Interviewer: The target is dihydrofolate reductase from Ignavibacteriota.

Target sequence: MIISLIVAIAQNGVIGKSSGEMSWHVSEEFKHFKNTTKGFPVLMGRKTFETLGKPLKERLNIVLTRNPEYKTQFDDVLIFSSLDEAINFCREKKFEKIFIIGGAEIYKIAIPIVDEMIISRMKFTAEGDVYFPEFDESNWKKEKIMDKELFEVYLYKRI

Starting binder: MSWFERLWNNPEAREAAAEIKRQTGVELKSPGALFVYVYRKLGVSPDAKRLLRIIERLEEEAEQ

A model of the two together, with the target as the first chain:
Amino acid sequence: MIISLIVAIAQNGVIGKSSGEMSWHVSEEFKHFKNTTKGFPVLMGRKTFETLGKPLKERLNIVLTRNPEYKTQFDDVLIFSSLDEAINFCREKKFEKIFIIGGAEIYKIAIPIVDEMIISRMKFTAEGDVYFPEFDESNWKKEKIMDKELFEVYLYKRI
Amino acid sequence: MSWFERLWNNPEAREAAAEIKRQTGVELKSPGALFVYVYRKLGVSPDAKRLLRIIERLEEEAEQ
Repeated sequence: MIISLIVAIAQNGVIGKSSGEMSWHVSEEFKHFKNTTKGFPVLMGRKTFETLGKPLKERLNIVLTRNPEYKTQFDDVLIFSSLDEAINFCREKKFEKIFIIGGAEIYKIAIPIVDEMIISRMKFTAEGDVYFPEFDESNWKKEKIMDKELFEVYLYKRI
Repeated sequence: MSWFERLWNNPEAREAAAEIKRQTGVELKSPGALFVYVYRKLGVSPDAKRLLRIIERLEEEAEQ
């Protein structure tokens, strides 16, 4: 099973706002995100899920929270208490690949364990107070896999 | 194509979903809904067991 992380990062390192308001909308980047993750589990923190407002279509939605009382009205969402528990579930169920889609707290604990990172680097700065965690790029081989007007996509593979 | 995508396109899985709707009124409109139904209902539903067998076959095919 391949453990992937996918994220879009502004030039100043911003990935979002703690308010849940979107920092930007780039339709081609959202299409890239959808095409990349469609057909796989998407693992996210509770705050990220609540910001989405509904499950991502055509994917198995997995929400991470330590709150055992957390419930959702949706029939296509699973809830786990930890990233490790969710990963072990997906591996046992023979998923070929999984995607970690945020937020910042989940990214921080995921970076040490992911096999690859798919990073959209936006060609602009954005207003926000949520940042992608620092990581040592020297541990990664990167390849540009897409180049668009407003963003580039890099595939990072662990050395 | 992932085995999860193949689940949604599997005619036998779609027939099992149609039977669940006829018997219970529950409409499963996505591959996520099918999978979560199996996960939640396996111990209490014959239809969940039917879906599980389909999933296991698709998983086995994907490992080849």

Designer: Every structure and binding change here comes from computer modelling, not measurement.

Interviewer: What is the verdict on the binder mutations S2->T and V44->A?

Designer: Neutral, by prediction. In its loop, T2 keeps serine's hydrogen bond to the target's G39 backbone and still rests against target F40. Loop position 44 has no lasting contact either way. Binder E59 gains contact with target K93, while binder W3 loses touch with target E96. The starting design remains our template.

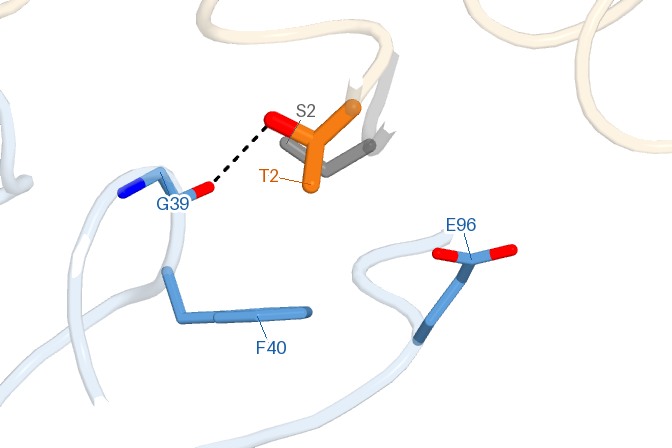
S2->T near target G39, F40 and E96, with the old side chain gray, the new one orange and target residues blue. Here and below, any dashes link polar atoms that lie close in one sampled model; some don't hold up in repeat predictions, and the text doesn't count them.

Interviewer: Does R40->L improve the fit to the target?

Designer: No, predicted binding worsens. R40, on the binder's third helix, hydrogen-bonds to the backbone of target V77. Leucine's side chain is shorter and cannot donate that bond, which may matter, though the variant has no reliable placement to inspect.

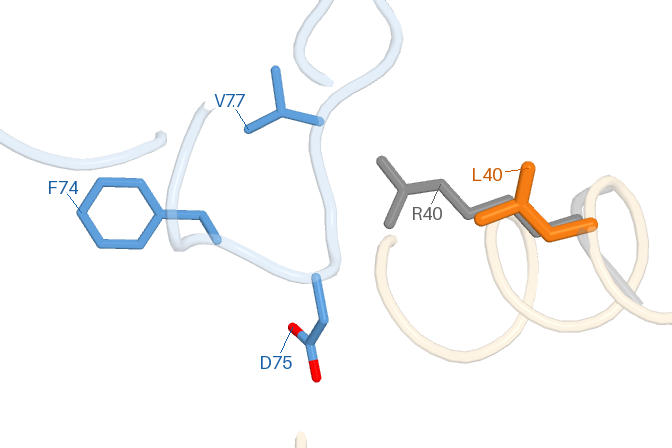
R40->L near target F74, D75 and V77.

Interviewer: After W3->V and E59->W, does binding go down?

Designer: Yes, the predicted drop is large. W3, on the binder's first helix, lies against target F95 and E96 and hydrogen-bonds to the K94 backbone. Binder E59, on the fourth helix, touches that same lysine. One side chain shrinks and the other grows, and with no dependable pose I can't divide the blame.

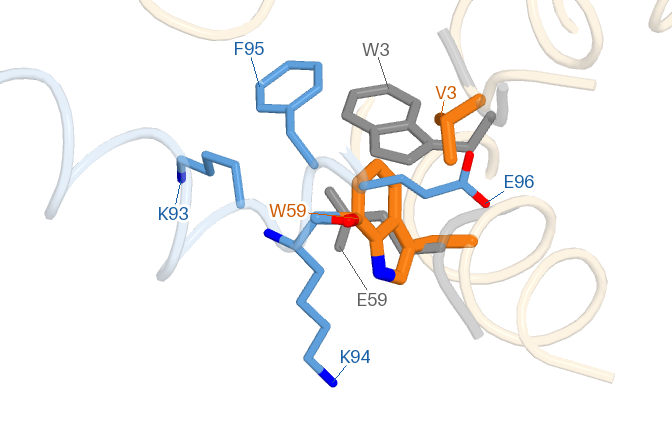
W3->V and E59->W near target K93, K94, F95 and E96.

Interviewer: Your verdict on W3->P?

Designer: Strongly detrimental in the model, with no clear docking. Proline lacks both the indole ring and the backbone NH, so it probably gives up tryptophan's packing and its hydrogen bonds to target K94 and E96.

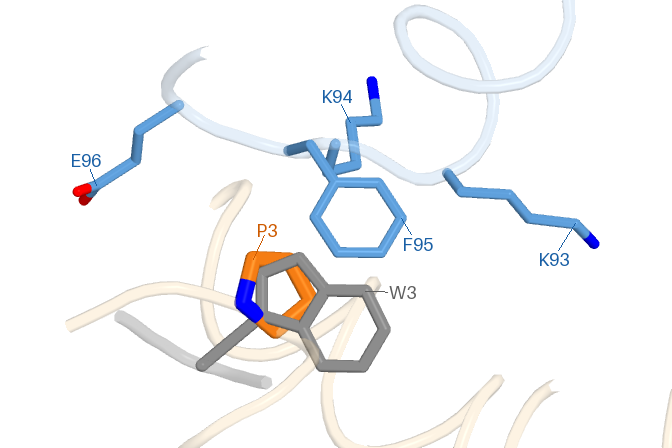
W3->P near target K93, K94, F95 and E96.

Interviewer: Do F35->L and E59->D make a better interface?

Designer: No, computed binding is much worse. F35, on the binder's third helix, nestles among target L60, F89, K93 and F95, a largely hydrophobic patch. Leucine may underfill it, and aspartate shortens the reach toward target K94. The placement is uncertain, and either mutation could be responsible.

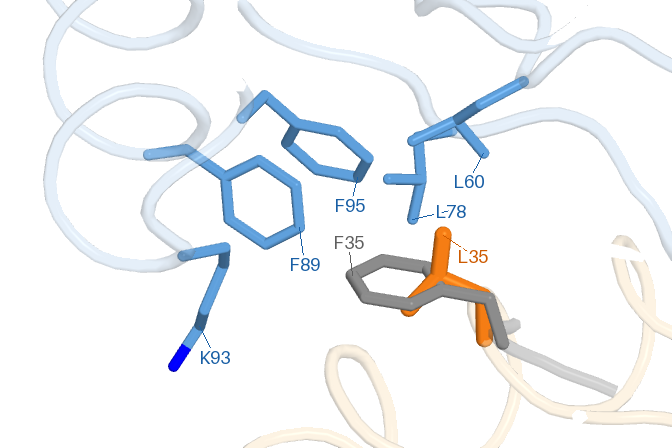
F35->L near target L60, L78, F89, K93 and F95.

Interviewer: With N9->R and R40->Q, does binding fall?

Designer: Yes, sharply, according to the prediction, and the pose is unresolved. N9, on the binder's first helix, has no regular partner. Glutamine at 40 can donate hydrogen bonds but lacks arginine's length and charge. That fits the leucine result, although R9 may contribute too.

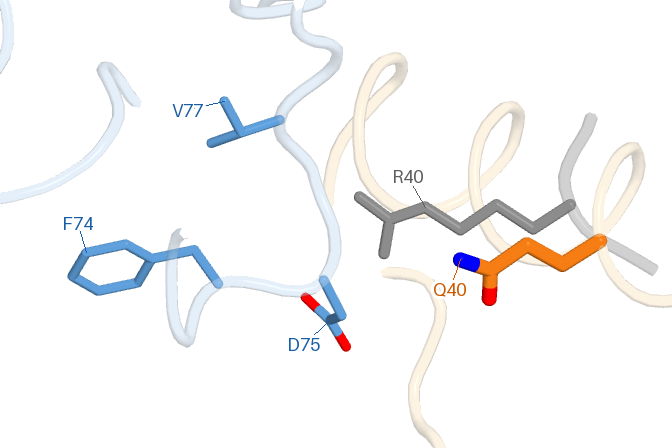
R40->Q, laid onto the earlier design's pose, near target F74, D75 and V77.

Interviewer: What is the verdict on L28->I?

Designer: Detrimental, as modelled. This binder loop residue only grazes target D75, so its contacts don't explain the loss, and the variant docks ambiguously. Branching closer to the backbone might disturb the loop.

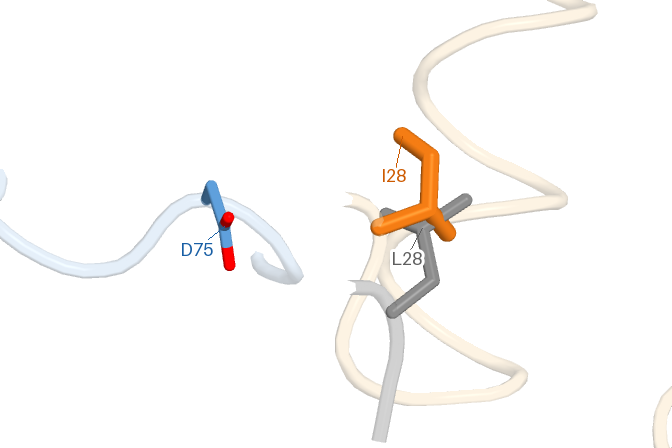
L28->I near target D75.

Interviewer: Does F35->M improve complementarity?

Designer: No, binding is expected to weaken, and no convincing pose emerges. Methionine is hydrophobic, but it is flexible and has no ring. I infer that the patch around target F89 and F95 prefers a flat, rigid partner.

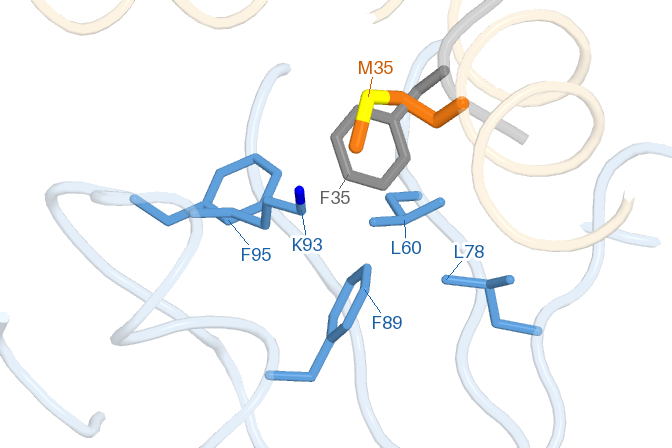
F35->M near target L60, L78, F89, K93 and F95.

Interviewer: Does binding go down after W3->E?

Designer: Yes, predicted binding falls a long way. Glutamate replaces the broad ring against target F95 with a negative charge close to target E96. Lost packing and repulsion are plausible causes, though the new arrangement is uncertain.

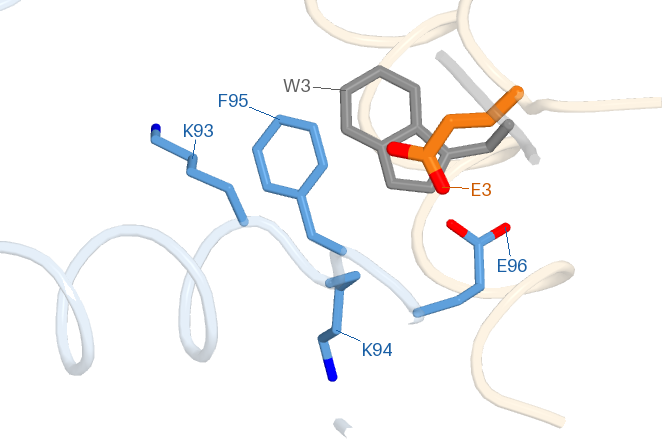
W3->E, laid onto the earlier design's pose, near target K93, K94, F95 and E96.

Interviewer: And the verdict on W3->F?

Designer: Detrimental in the prediction, though less so than proline or glutamate. The pose is again unreliable. Phenylalanine may preserve some aromatic packing, but it is smaller and has no ring NH to offer the target's K94 backbone.

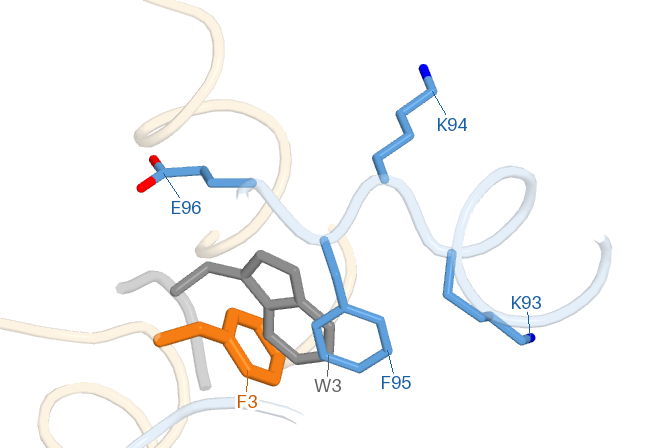
W3->F near target K93, K94, F95 and E96.

Interviewer: Does E59->Q improve the interface?

Designer: Yes, predicted binding improves greatly. Glutamine keeps the contact with target K94 and adds a hydrogen bond to the backbone of target K93. Its amide can donate to a backbone carbonyl, which a charged glutamate cannot, and that probably explains the gain. This variant becomes the template.

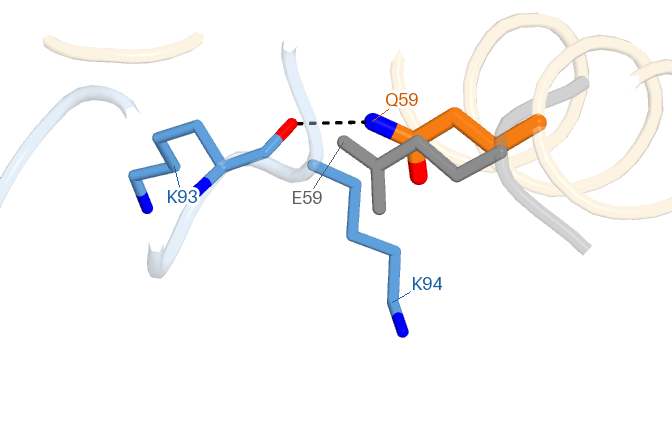
E59->Q near target K93 and K94.

Interviewer: After E5->K and G32->L, is binding lower?

Designer: Yes, far lower in the model, with no settled pose. Binder E5, on the first helix, touches target K38 and G39, so lysine could meet a like charge. Binder G32, on the third helix, just skims target R59, L60, D75 and D76, where leucine may not fit. I can't separate the two effects.

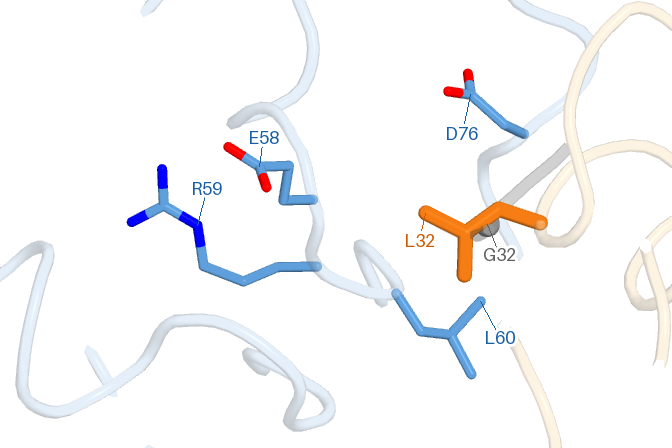
G32->L near target E58, R59, L60 and D76.

Interviewer: What is your verdict on F4->V with F35->Y?

Designer: Very detrimental, by prediction. F4, on the binder's first helix, covers target G39, R59, L60 and F95, and valine offers much less surface. Tyrosine keeps the ring at 35 but brings a hydroxyl to a hydrophobic patch. Either could hurt, and there is no trustworthy pose to consult.

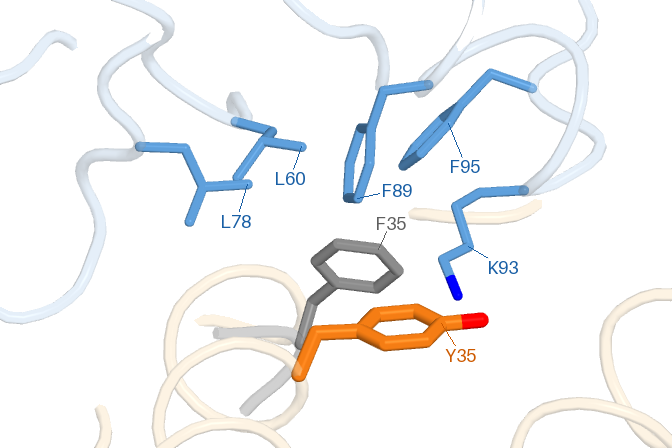
F35->Y, laid onto the earlier design's pose, near target L60, L78, F89, K93 and F95.

Interviewer: With Q59 in the template, does W3->F improve the fit?

Designer: No, computed binding is far worse and the placement is doubtful. Here tryptophan lies against target K94 as well as F95 and E96, and still bonds to the K94 backbone. Q59 apparently cannot make up for losing the indole.

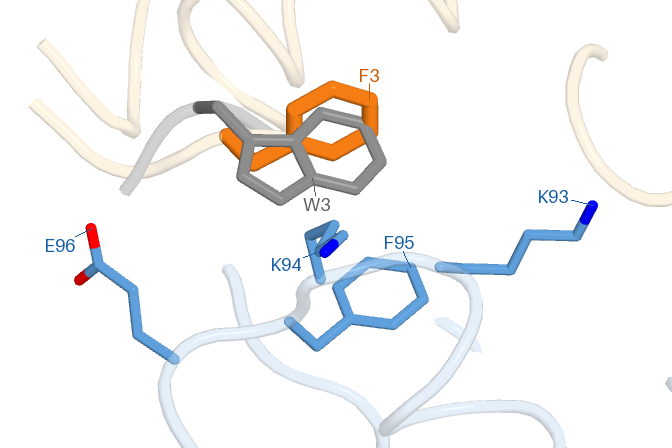
W3->F near target K93, K94, F95 and E96.

Interviewer: Do E5->Q and Y39->E bring binding down?

Designer: No, it is predicted to go up. On the binder's third helix, E39 gives up tyrosine's contact with target L78, keeps target F89 and forms a salt bridge with target K93. Binder Q5 keeps target G39 but loses K38. Binder E63 also regains contact with target K94, while W3 stops resting on E96. The salt bridge is an appealing explanation, but neither mutation is tested alone. Both enter the template.

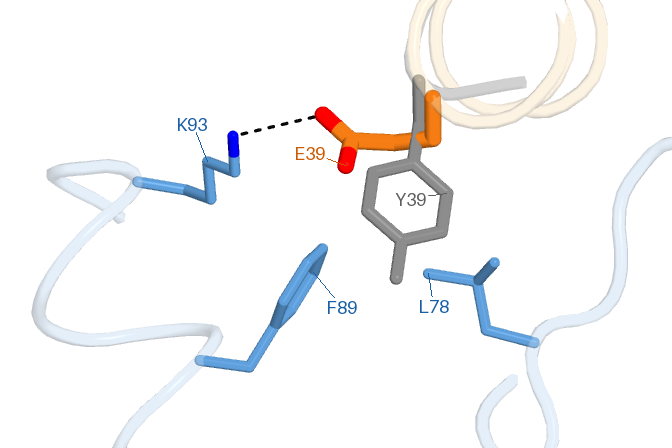
Y39->E near target L78, F89 and K93.

Interviewer: Verdict on N9->E?

Designer: Neutral in the model. Neither side chain makes lasting contact with the target, so the added charge seems to have little to act on. The template keeps N9.

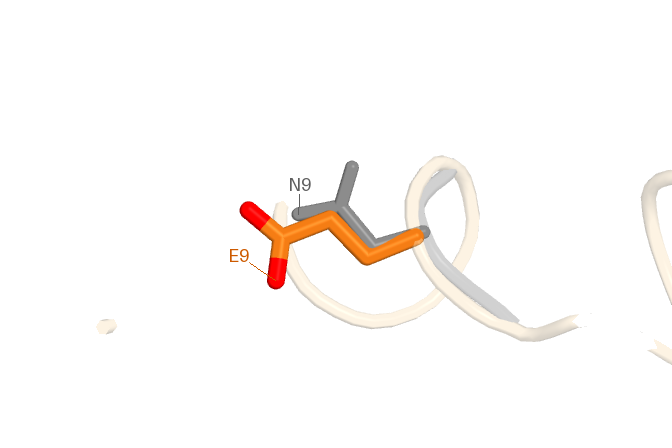
N9->E, with no target residue close enough to draw.

Interviewer: Does D47->G help the interaction with the target?

Designer: Yes, predicted binding improves, and the template takes G47. This position on the binder's fourth helix has no persistent target contact before or after, so the contacts don't explain the gain.

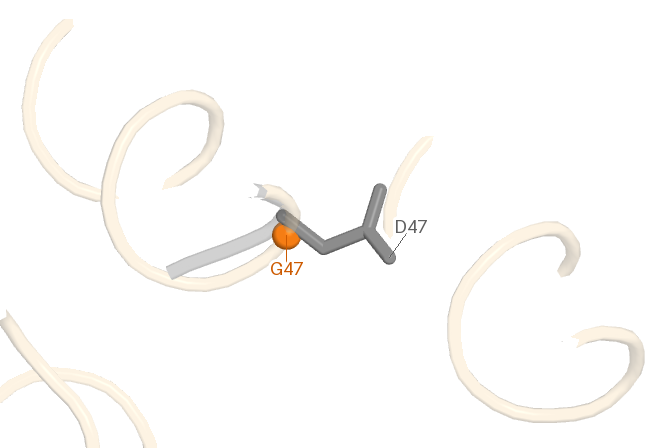
D47->G, with no target residue close enough to draw.

Interviewer: With S2->T alone, does binding go down?

Designer: No, it stays about level in the prediction. Threonine keeps the bond to target G39 and the contact with F40, and also touches target E96. Meanwhile, binder W3 loses its backbone hydrogen bond to E96. Those changes may offset each other, and S2 stays.

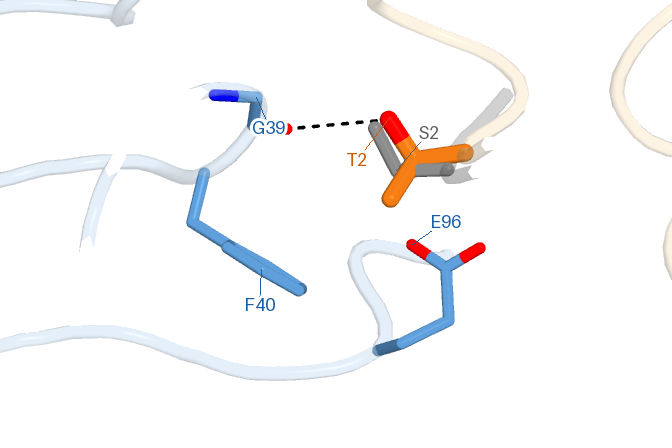
S2->T near target G39, F40 and E96.

Interviewer: What is the verdict on L52->Q?

Designer: Beneficial, as computed, so it joins the template. Neither residue at this spot on the binder's fourth helix stays in touch with the target. Elsewhere, binder W3 gains a hydrogen bond to the target's K93 backbone, and binder R40 loses its bond to target V77. A subtle repositioning may be responsible. It also suggests that arginine's value goes beyond that particular bond.

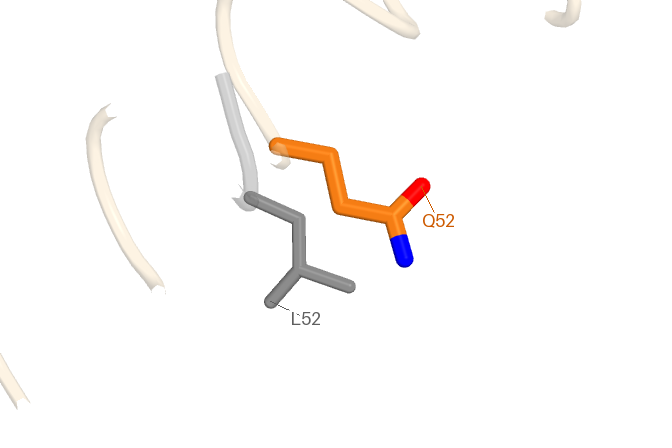
L52->Q, with no target residue close enough to draw.

Interviewer: Which design comes out best overall?

Designer: That last variant, carrying E5->Q, Y39->E, D47->G, L52->Q and E59->Q. Its interface is modelled with confidence, and its predicted binding is far better than the starting design's.

Final binder: MSWFQRLWNNPEAREAAAEIKRQTGVELKSPGALFVYVERKLGVSPGAKRLQRIIERLQEEAEQ

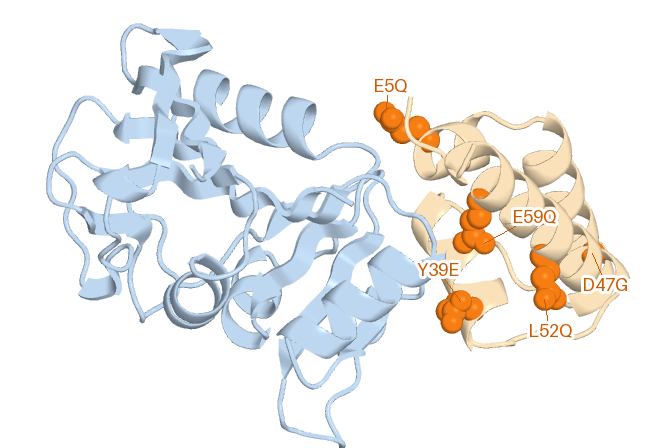
The whole final complex, with the target pale blue, the binder pale orange and side chains that differ from the start as orange spheres.

Interviewer: So what does this target want from a binder?

Designer: The predictions favor an aromatic core with polar partners at its edge. Binder W3 supplies a large ring against target K94 and F95, plus hydrogen bonds to the target backbone there. Binder F4 and F35 cover target L60 and F95, with F35 also reaching F89, although F4 is never mutated alone. Binder V36 adds a small hydrophobic contact by target L78.

Around the target's K93 and K94, the model favors glutamine at binder position 59 as a hydrogen-bond donor. Glutamates at 39 and 63 form salt bridges with those lysines, though their separate worth is untested. Binder position 2 accepts serine or threonine for bonding to target G39, and arginine fares best of the residues tried at 40. G47 and Q52 are favored without a direct contact to account for it.

The predictions argue against replacing W3, even with another aromatic such as phenylalanine, and against removing the ring at 35, shortening R40 or putting isoleucine at 28. Bulk at binder position 32 and positive charge at 5 are also suspect, but they are only tested together.